Antibody recognition of bacterial ribosomal protein uL24

An arginine on a strand of uL24, a protein of the bacterial large ribosomal subunit, offers a binder both a positive charge and a flat surface to pack against. The starting antibody Fv meets it with an aspartate and several aromatic rings. All structures and binding outcomes described here come from computation, not from measurement.

Target sequence: MSRNRFHVKKGDNVQVITGNHKGSTGKVLQVFPTKEQVLIEGVRMIKKHTKKSQDNPQGAIIQREGPIHISNVKKVEEAEATSKATKTKSKSKKKAS

Starting Fv: VH: QVQLVQSGAEVKKPGASVKVSCKASGYTFTDYSINWVRQAPRQGLEWMGMIDTDSGYTRYAQKFKDRVTMTRDTSTSTVYMELSSLRSEDTAVYYCARVPQETRWYQKLDYWGQGTLVTVSS VL: DIVMTQTPLSLSVTPGQPASISCRSSESLEDYYGLYYLYWYLHKPGQPPQLLIYLNDIRFSGVPDRFSGSGSGTDFTLKISRVEAEDVGVYYCMQSFGGPLTFGGGTKVEIK

Predicted complex (target, then binder):
Amino acid sequence: MSRNRFHVKKGDNVQVITGNHKGSTGKVLQVFPTKEQVLIEGVRMIKKHTKKSQDNPQGAIIQREGPIHISNVKKVEEAEATSKATKTKSKSKKKAS
Amino acid sequence: QVQLVQSGAEVKKPGASVKVSCKASGYTFTDYSINWVRQAPRQGLEWMGMIDTDSGYTRYAQKFKDRVTMTRDTSTSTVYMELSSLRSEDTAVYYCARVPQETRWYQKLDYWGQGTLVTVSS
Amino acid sequence: DIVMTQTPLSLSVTPGQPASISCRSSESLEDYYGLYYLYWYLHKPGQPPQLLIYLNDIRFSGVPDRFSGSGSGTDFTLKISRVEAEDVGVYYCMQSFGGPLTFGGGTKVEIK
Repeated sequence: MSRNRFHVKKGDNVQVITGNHKGSTGKVLQVFPTKEQVLIEGVRMIKKHTKKSQDNPQGAIIQREGPIHISNVKKVEEAEATSKATKTKSKSKKKAS
Repeated sequence: QVQLVQSGAEVKKPGASVKVSCKASGYTFTDYSINWVRQAPRQGLEWMGMIDTDSGYTRYAQKFKDRVTMTRDTSTSTVYMELSSLRSEDTAVYYCARVPQETRWYQKLDYWGQGTLVTVSS
Repeated sequence: DIVMTQTPLSLSVTPGQPASISCRSSESLEDYYGLYYLYWYLHKPGQPPQLLIYLNDIRFSGVPDRFSGSGSGTDFTLKISRVEAEDVGVYYCMQSFGGPLTFGGGTKVEIK
């Protein structure tokens, strides 16, 4: 269990409050204390080249969450996060494959 | 209200085939892959394979690859799992379960069908 | 294939008491971001399995906060801080780090 000195921790529902992903919501998947960054489920999906695997059955290219600076997010209530995360994910779905 | 509704129970003889359907509703069908997991009596859960509902790409567990075929019909939001050359040890409850395509980097089986009992007996 | 070993095989718990279930993998489930590809499911009698925890310690939406996951490397634990009657069923861990998805053998939780 990591010690957390920031305003958000793993499992929190958060909203991005600035930048290209402003308004996006999701659960915090990981906190990187040294870089002051977080991964947010479904937010800032970037392409990565990988070997074929269970999580990437087509191989070559997958999308996964890229880091966002912790200062650009705020903690939100689960109901609010769920509503906004649903809308944000719908906008980005066309880029998944 | 996400739902995965599976076809009804089947009784089969050894050597036959069974085709189980899994109809999705309450979400965009092609946003999720479908995985099949079975549970034999008094045993744990066993993954059989998956189908990417958008592309039709399949991946099967080595144990089943020569006997299993998964297909989908996007017009009816339905996935099918066909298992051939049935044996008595294939008696099990067969589940479909979905995994989000957008975050498929990790495999959370977030909603499951009700299960389909397939009984193989002579 | 990655082997998942669960202990105990069964638990009998007084309502309101804590429960702890262990899961061990035959190899590390950690990726380069430090995420662990470990999941917990509950299979209640007469219902399909339901997701409780994903990526080791993230609760799925709607799962009560009395459920928590922890662990690292190859050793993982699901804790129920206060067991309720609705928590009865068989608990399974699962991995998605490599090869086919594989499940632990299950832990049956009962109320005594």

Antibody residues are marked VH or VL and numbered sequentially along each chain; unmarked residues belong to the target. The arginine, Arg64, pairs with VL Asp31 and lies against VH Trp105, VL Tyr32 and VL Tyr33. Glu41 pairs with VH Lys108, while Leu29, Phe32 and Leu39 supply hydrophobic surface. Each mutant is made from the running best, initially this Fv, and compared with it.

1. With VL Tyr33Ile/Tyr54Arg, computed binding goes down. In the starting Fv, VL Tyr33 rests against Phe32, Leu39 and Arg64, and the framework residue VL Tyr54 hydrogen-bonds to Glu41. The mutant cannot be placed reliably on the target, so its contacts are unknown. Losing either ring may be responsible, and the starting Fv stays.

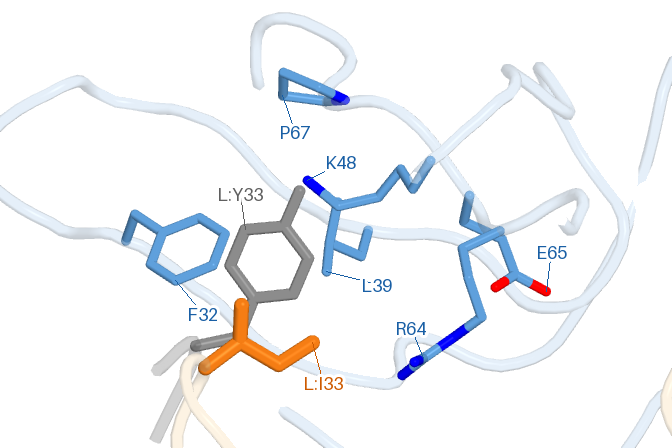
VL Tyr33Ile is shown with the old side chain gray, the new one orange, and target residues including Phe32, Leu39 and Arg64 blue. The close-ups each come from a single predicted structure, whose polar contacts are dashed; the text counts only contacts that most of the models share.

2. VH Glu102His with VL Tyr32Asp sends computed binding sharply up. VL Tyr32 hydrogen-bonds to Lys48 and Arg64, whereas the aspartate forms a salt bridge with Arg64, plausibly a better match for this basic patch. Either side chain at VH 102 only grazes Gly42, Met45 and Gln63, though histidine removes a negative charge from the neighbourhood of Glu41. VH Tyr106 loses its contacts with Glu41. The two substitutions cannot be credited separately, and both enter the running best.

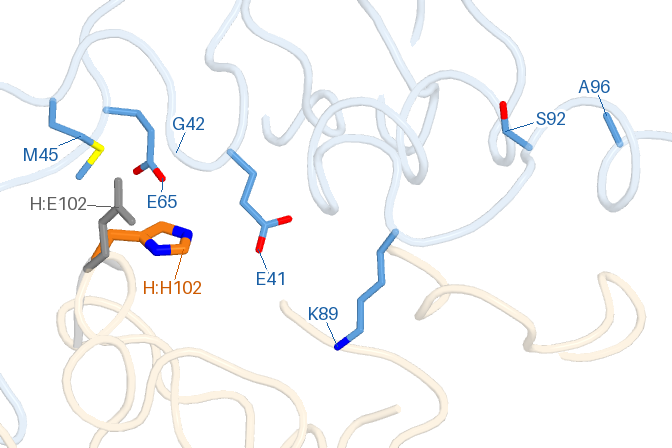
VH Glu102His is shown with Glu41, Gly42, Met45 and Lys89.

3. Computed binding goes down with VH His102Glu/Gln107Met and VL Asp32Tyr/Tyr37Leu. The restored VH Glu102 pairs with Lys89, but VL Tyr32 gives up the Arg64 salt bridge and simply leans on Lys48. VH Tyr106 turns from Leu29 and Glu65 to Glu41. Neither VH 107 nor VL 37 has a lasting contact before or after, so the two reversions are the likelier cause. The mutant is dropped.

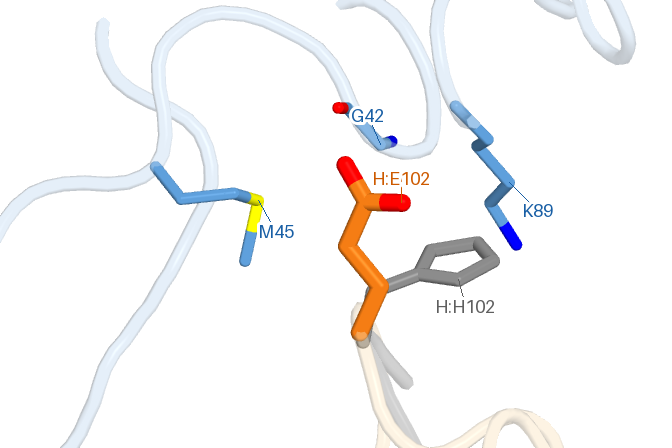
VH His102Glu is shown with Gly42, Met45 and Lys89, with the old binder laid onto the new pose.

4. VH Tyr106Asn with VL Ser96Arg lowers computed binding. VH Tyr106, in CDR-H3, lies against Leu29 and Glu65 and hydrogen-bonds to the latter. In a shifted pose, the shorter asparagine bonds to Glu41 instead, which may not repay the lost packing. VL 96 makes no stable contact in either form. Neither substitution is kept.

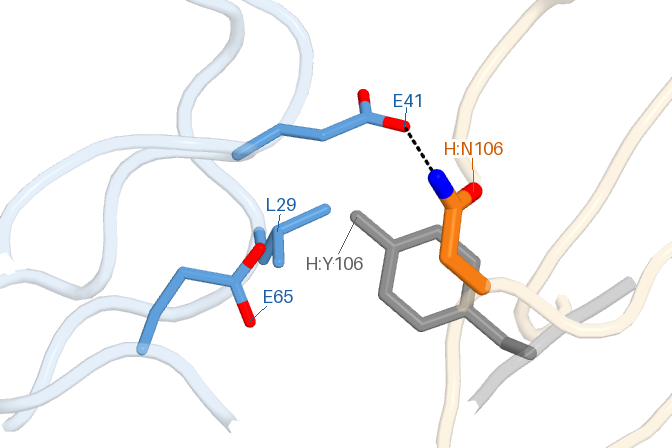
VH Tyr106Asn is shown with Leu29, Glu41 and Glu65.

5. For VH Gln107Arg with VL Gly98Lys, computed binding goes up. Neither original residue, in CDR-H3 or CDR-L3, holds on to the target. The pose adjusts and both new cations brush Asp55 in a target loop. Attraction to this acid is a reasonable inference, although no salt bridge from either residue explains the gain. This mutant becomes the running best.

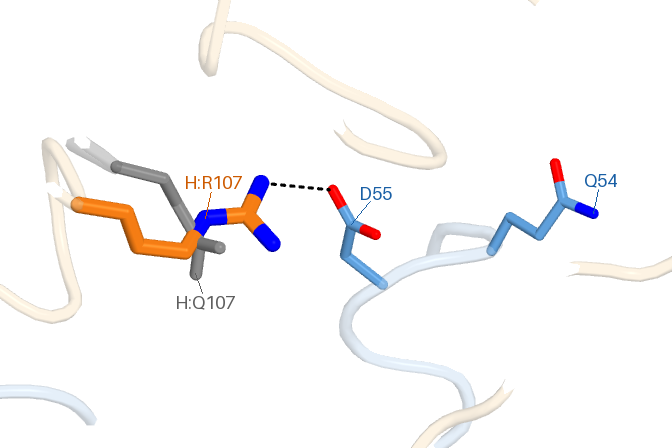
VH Gln107Arg is shown with Gln54 and Asp55.

6. VH Thr53Pro with VL Asp57Ser leaves computed binding about level. VL Asp57 forms a salt bridge with Lys10, which the serine scarcely reaches, while a shift in pose brings VL Ile58 against Gly11. VH 53 has no persistent contact either way. The salt bridge may be worth little, as exposed ion pairs often are, or the new packing may offset its loss. The running best stands.

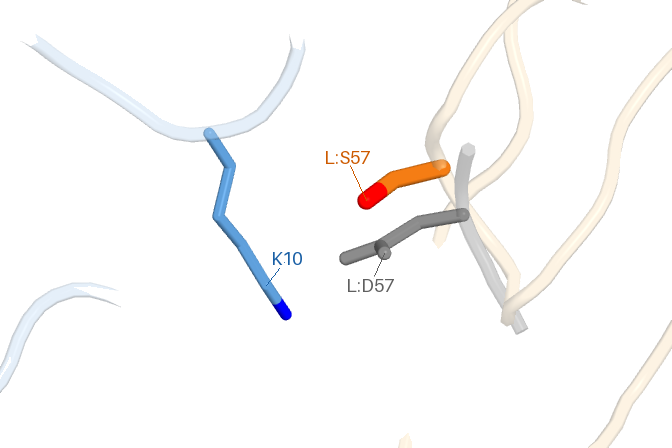
VL Asp57Ser is shown with Lys10.

7. With VH Arg104Val and VL Ile58Trp, computed binding goes down steeply. In the running best, VL Ile58 sits against Leu29, while VH Arg104 has no regular partner on the target. The mutant yields no trustworthy model of the complex. A bulky indole may not fit beside Leu29, but an effect of valine on CDR-H3 cannot be excluded. Both are discarded.

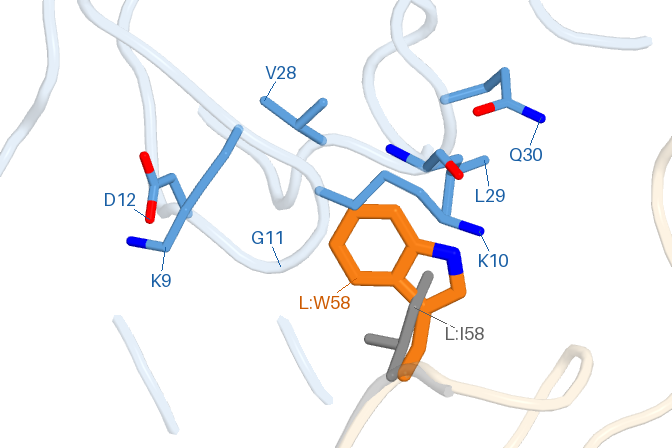
VL Ile58Trp, laid onto the earlier design's pose, is shown with Lys10, Gly11, Val28 and Leu29.

8. Computed binding hardly moves with VL Tyr33Leu/Ile58Leu. VL Leu33 keeps the backbone hydrogen bond to Gln30 and the packing against Phe32 and Arg64, but misses Leu39. VL Leu58 retains Leu29 and adds Lys10 as the pose moves. Leucine appears to be an adequate hydrophobic stand-in at both sites, though neither substitution is carried forward.

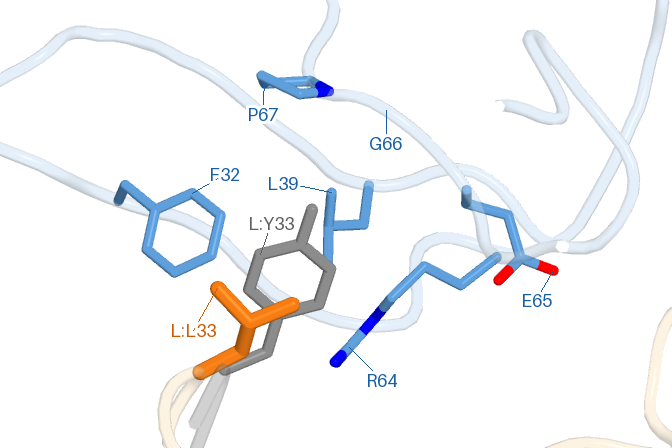
VL Tyr33Leu is shown with Phe32, Leu39, Arg64 and Glu65.

9. VL Tyr33Leu/Gly34Tyr gives essentially unchanged computed binding. The pose shifts, and the leucine again keeps Phe32 and Arg64 while losing Leu39. VL Tyr34 makes the same backbone hydrogen bond to Gln30 as the glycine, and its ring finds no partner. This part of CDR-L1 seems to recognize Gln30 through the main chain, and the running best is retained.

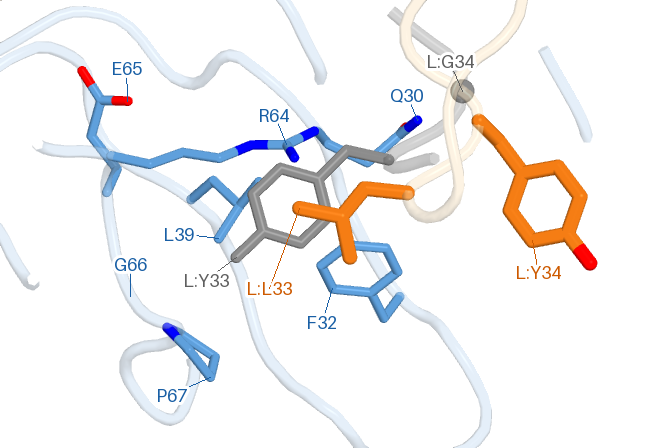
VL Tyr33Leu/Gly34Tyr is shown with Gln30, Phe32, Leu39 and Arg64.

10. With VH Tyr106Arg and VL Pro100Lys, computed binding holds roughly steady. The arginine exchanges the tyrosine's packing and hydrogen bond for a salt bridge to Glu65, and VL Lys100 loses the proline's faint contact with Asp55. In the altered pose, VL Tyr33 gains a hydrogen bond to the Glu65 backbone. Gains and losses apparently balance, and the mutant is not adopted.

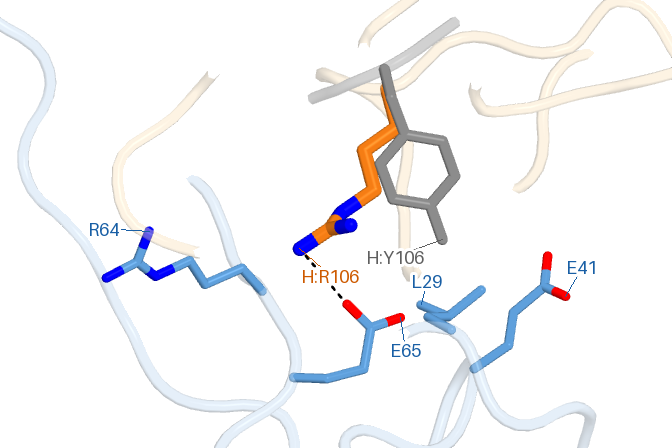
VH Tyr106Arg is shown with Leu29, Glu41, Arg64 and Glu65.

11. VH Tyr106Ser with VL Phe60Trp brings computed binding down. Serine holds neither Leu29 nor Glu65, and VL Trp60 trades the phenylalanine's packing against Ala96 for a glancing contact with Lys27. The pose shifts, setting VH Tyr57 against Gln58. Together with mutants 4 and 10, this suggests that VH 106 benefits from a long side chain, although each carries a second substitution. The running best stays.

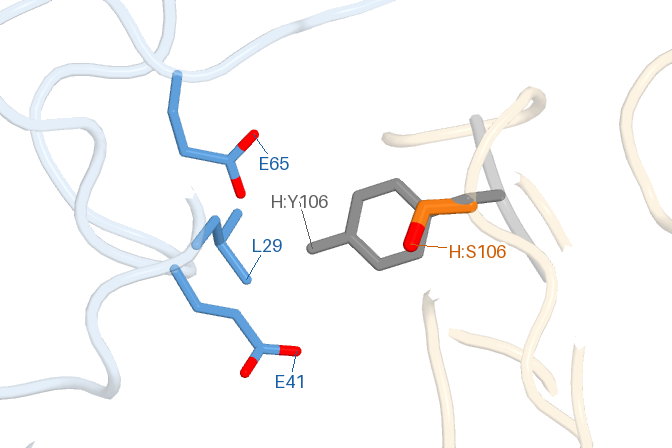
VH Tyr106Ser is shown with Leu29, Glu41 and Glu65.

12. Computed binding goes up with VH Met50Glu/Arg104Leu and VL Tyr37Phe/Asp57Ser. The first three positions have no stable contact before or after, and VL Ser57 gives up the Lys10 salt bridge, so their own contacts do not explain the gain. It may come from the change in pose: VH His102 now lies against Glu41 and hydrogen-bonds to it, and VL Tyr33 bonds to the Glu65 backbone. VH Tyr106 meanwhile loses its Leu29 packing and Glu65 hydrogen bond, so these appear dispensable here. All four substitutions join the running best.

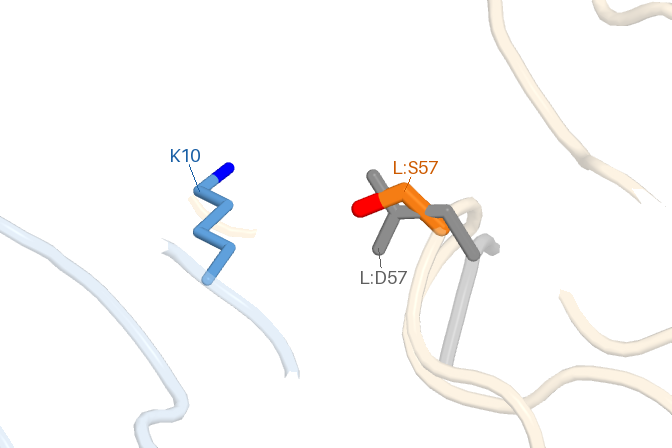
VL Asp57Ser is shown beside Lys10.

13. For VH Lys108Tyr with VL Tyr54Phe/Leu55Ile/Arg59Lys, computed binding falls sharply. The salt bridge from VH Lys108 to Glu41 becomes a hydrogen bond. VL Phe54, lacking a hydroxyl, leaves Glu41 for Lys27, and VH His102 also lets go of Glu41. VL Lys59 loses the backbone bond to Lys27, and VL Ile55 a slight contact with Leu29. VH Tyr106 regains Leu29 and Glu65, but stripping Glu41 of partners probably outweighs this. The mutant is set aside.

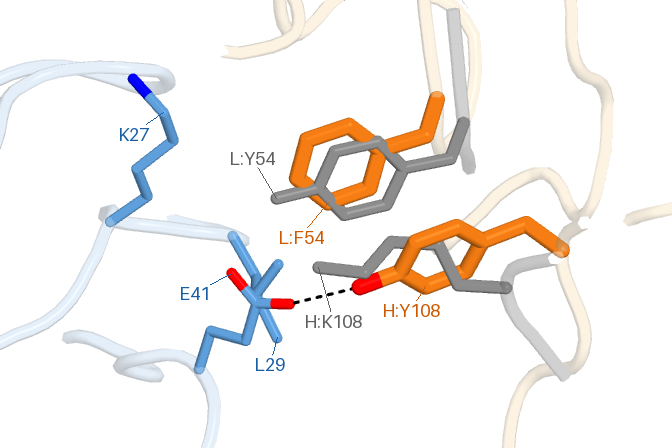
VL Tyr54Phe and VH Lys108Tyr are shown with Lys27, Leu29 and Glu41.

14. VH Arg59Asn/Tyr106Phe with VL Tyr33Pro/Leu35Met drives computed binding far down. VH Asn59 loses the arginine's salt bridge to Asp55. VL Pro33 keeps the backbone bond to Gln30 but none of the tyrosine's contacts with Phe32, Leu39, Arg64 or Glu65, and VH His102 leaves Glu41 and Gly42 as the pose shifts. VL Met35 still rests on Gln30, VH Phe106 settles against Leu29 and Glu41, and VL Leu55 gains a backbone bond to Lys10. The losses presumably dominate, and nothing is kept.

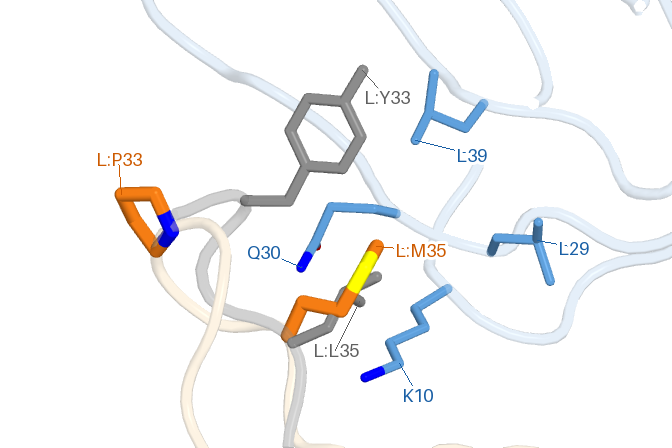
VL Tyr33Pro/Leu35Met is shown with Lys10, Leu29, Gln30 and Leu39, with the old binder laid onto the new pose.

15. With VL Tyr54His/Ser61Asp, computed binding goes down. The shorter histidine hardly reaches Glu41, losing the tyrosine's hydrogen bond and packing. VL Asp61 gains a salt bridge to Lys27, but puts a negative charge beside Glu78, the serine's hydrogen-bond partner. Either the lost contacts or the repulsion could account for the decline, and the running best is unchanged.

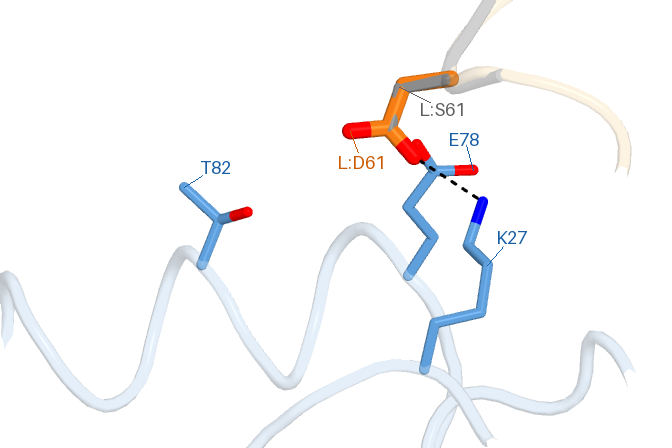
VL Ser61Asp is shown with Lys27, Glu78 and Thr82.

The best design overall is mutant 12, which carries VH Met50Glu/Glu102His/Arg104Leu/Gln107Arg and VL Tyr32Asp/Tyr37Phe/Asp57Ser/Gly98Lys. Its computed binding is far above that of the starting Fv, and its interface is modelled with confidence.

Final Fv: VH: QVQLVQSGAEVKKPGASVKVSCKASGYTFTDYSINWVRQAPRQGLEWMGEIDTDSGYTRYAQKFKDRVTMTRDTSTSTVYMELSSLRSEDTAVYYCARVPQHTLWYRKLDYWGQGTLVTVSS VL: DIVMTQTPLSLSVTPGQPASISCRSSESLEDDYGLYFLYWYLHKPGQPPQLLIYLNSIRFSGVPDRFSGSGSGTDFTLKISRVEAEDVGVYYCMQSFKGPLTFGGGTKVEIK

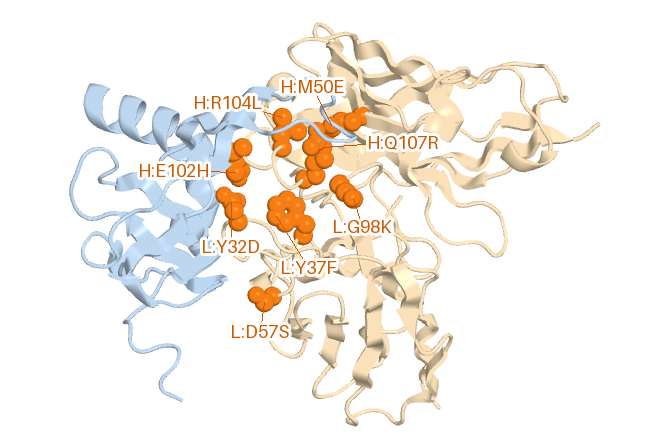
The whole final complex is shown with the target pale blue, the binder pale orange, and side chains that differ from the start as orange spheres.

The predictions favor a binder that complements both Arg64 and Glu41, though no substitution is tested alone. Arg64 takes acids at VL 31 and VL 32, the latter also pairing with Lys48, and packing from VH Trp105. Glu41 takes a cation at VH 108 and hydrogen bonds from VL Tyr54 and VH His102. VL 33 suits a sizeable hydrophobic side chain, tyrosine or leucine, against Phe32 and Arg64, while the backbone of VL 33 and VL 34 holds Gln30. Leu29 suits isoleucine or leucine at VL 58, and Asp55 suits positive charge at VH 59 and nearby.

The same predictions argue against removing the partners of Glu41, shortening VH 106 to asparagine or serine, and placing isoleucine or proline at VL 33, tryptophan at VL 58, or an acid beside Glu78.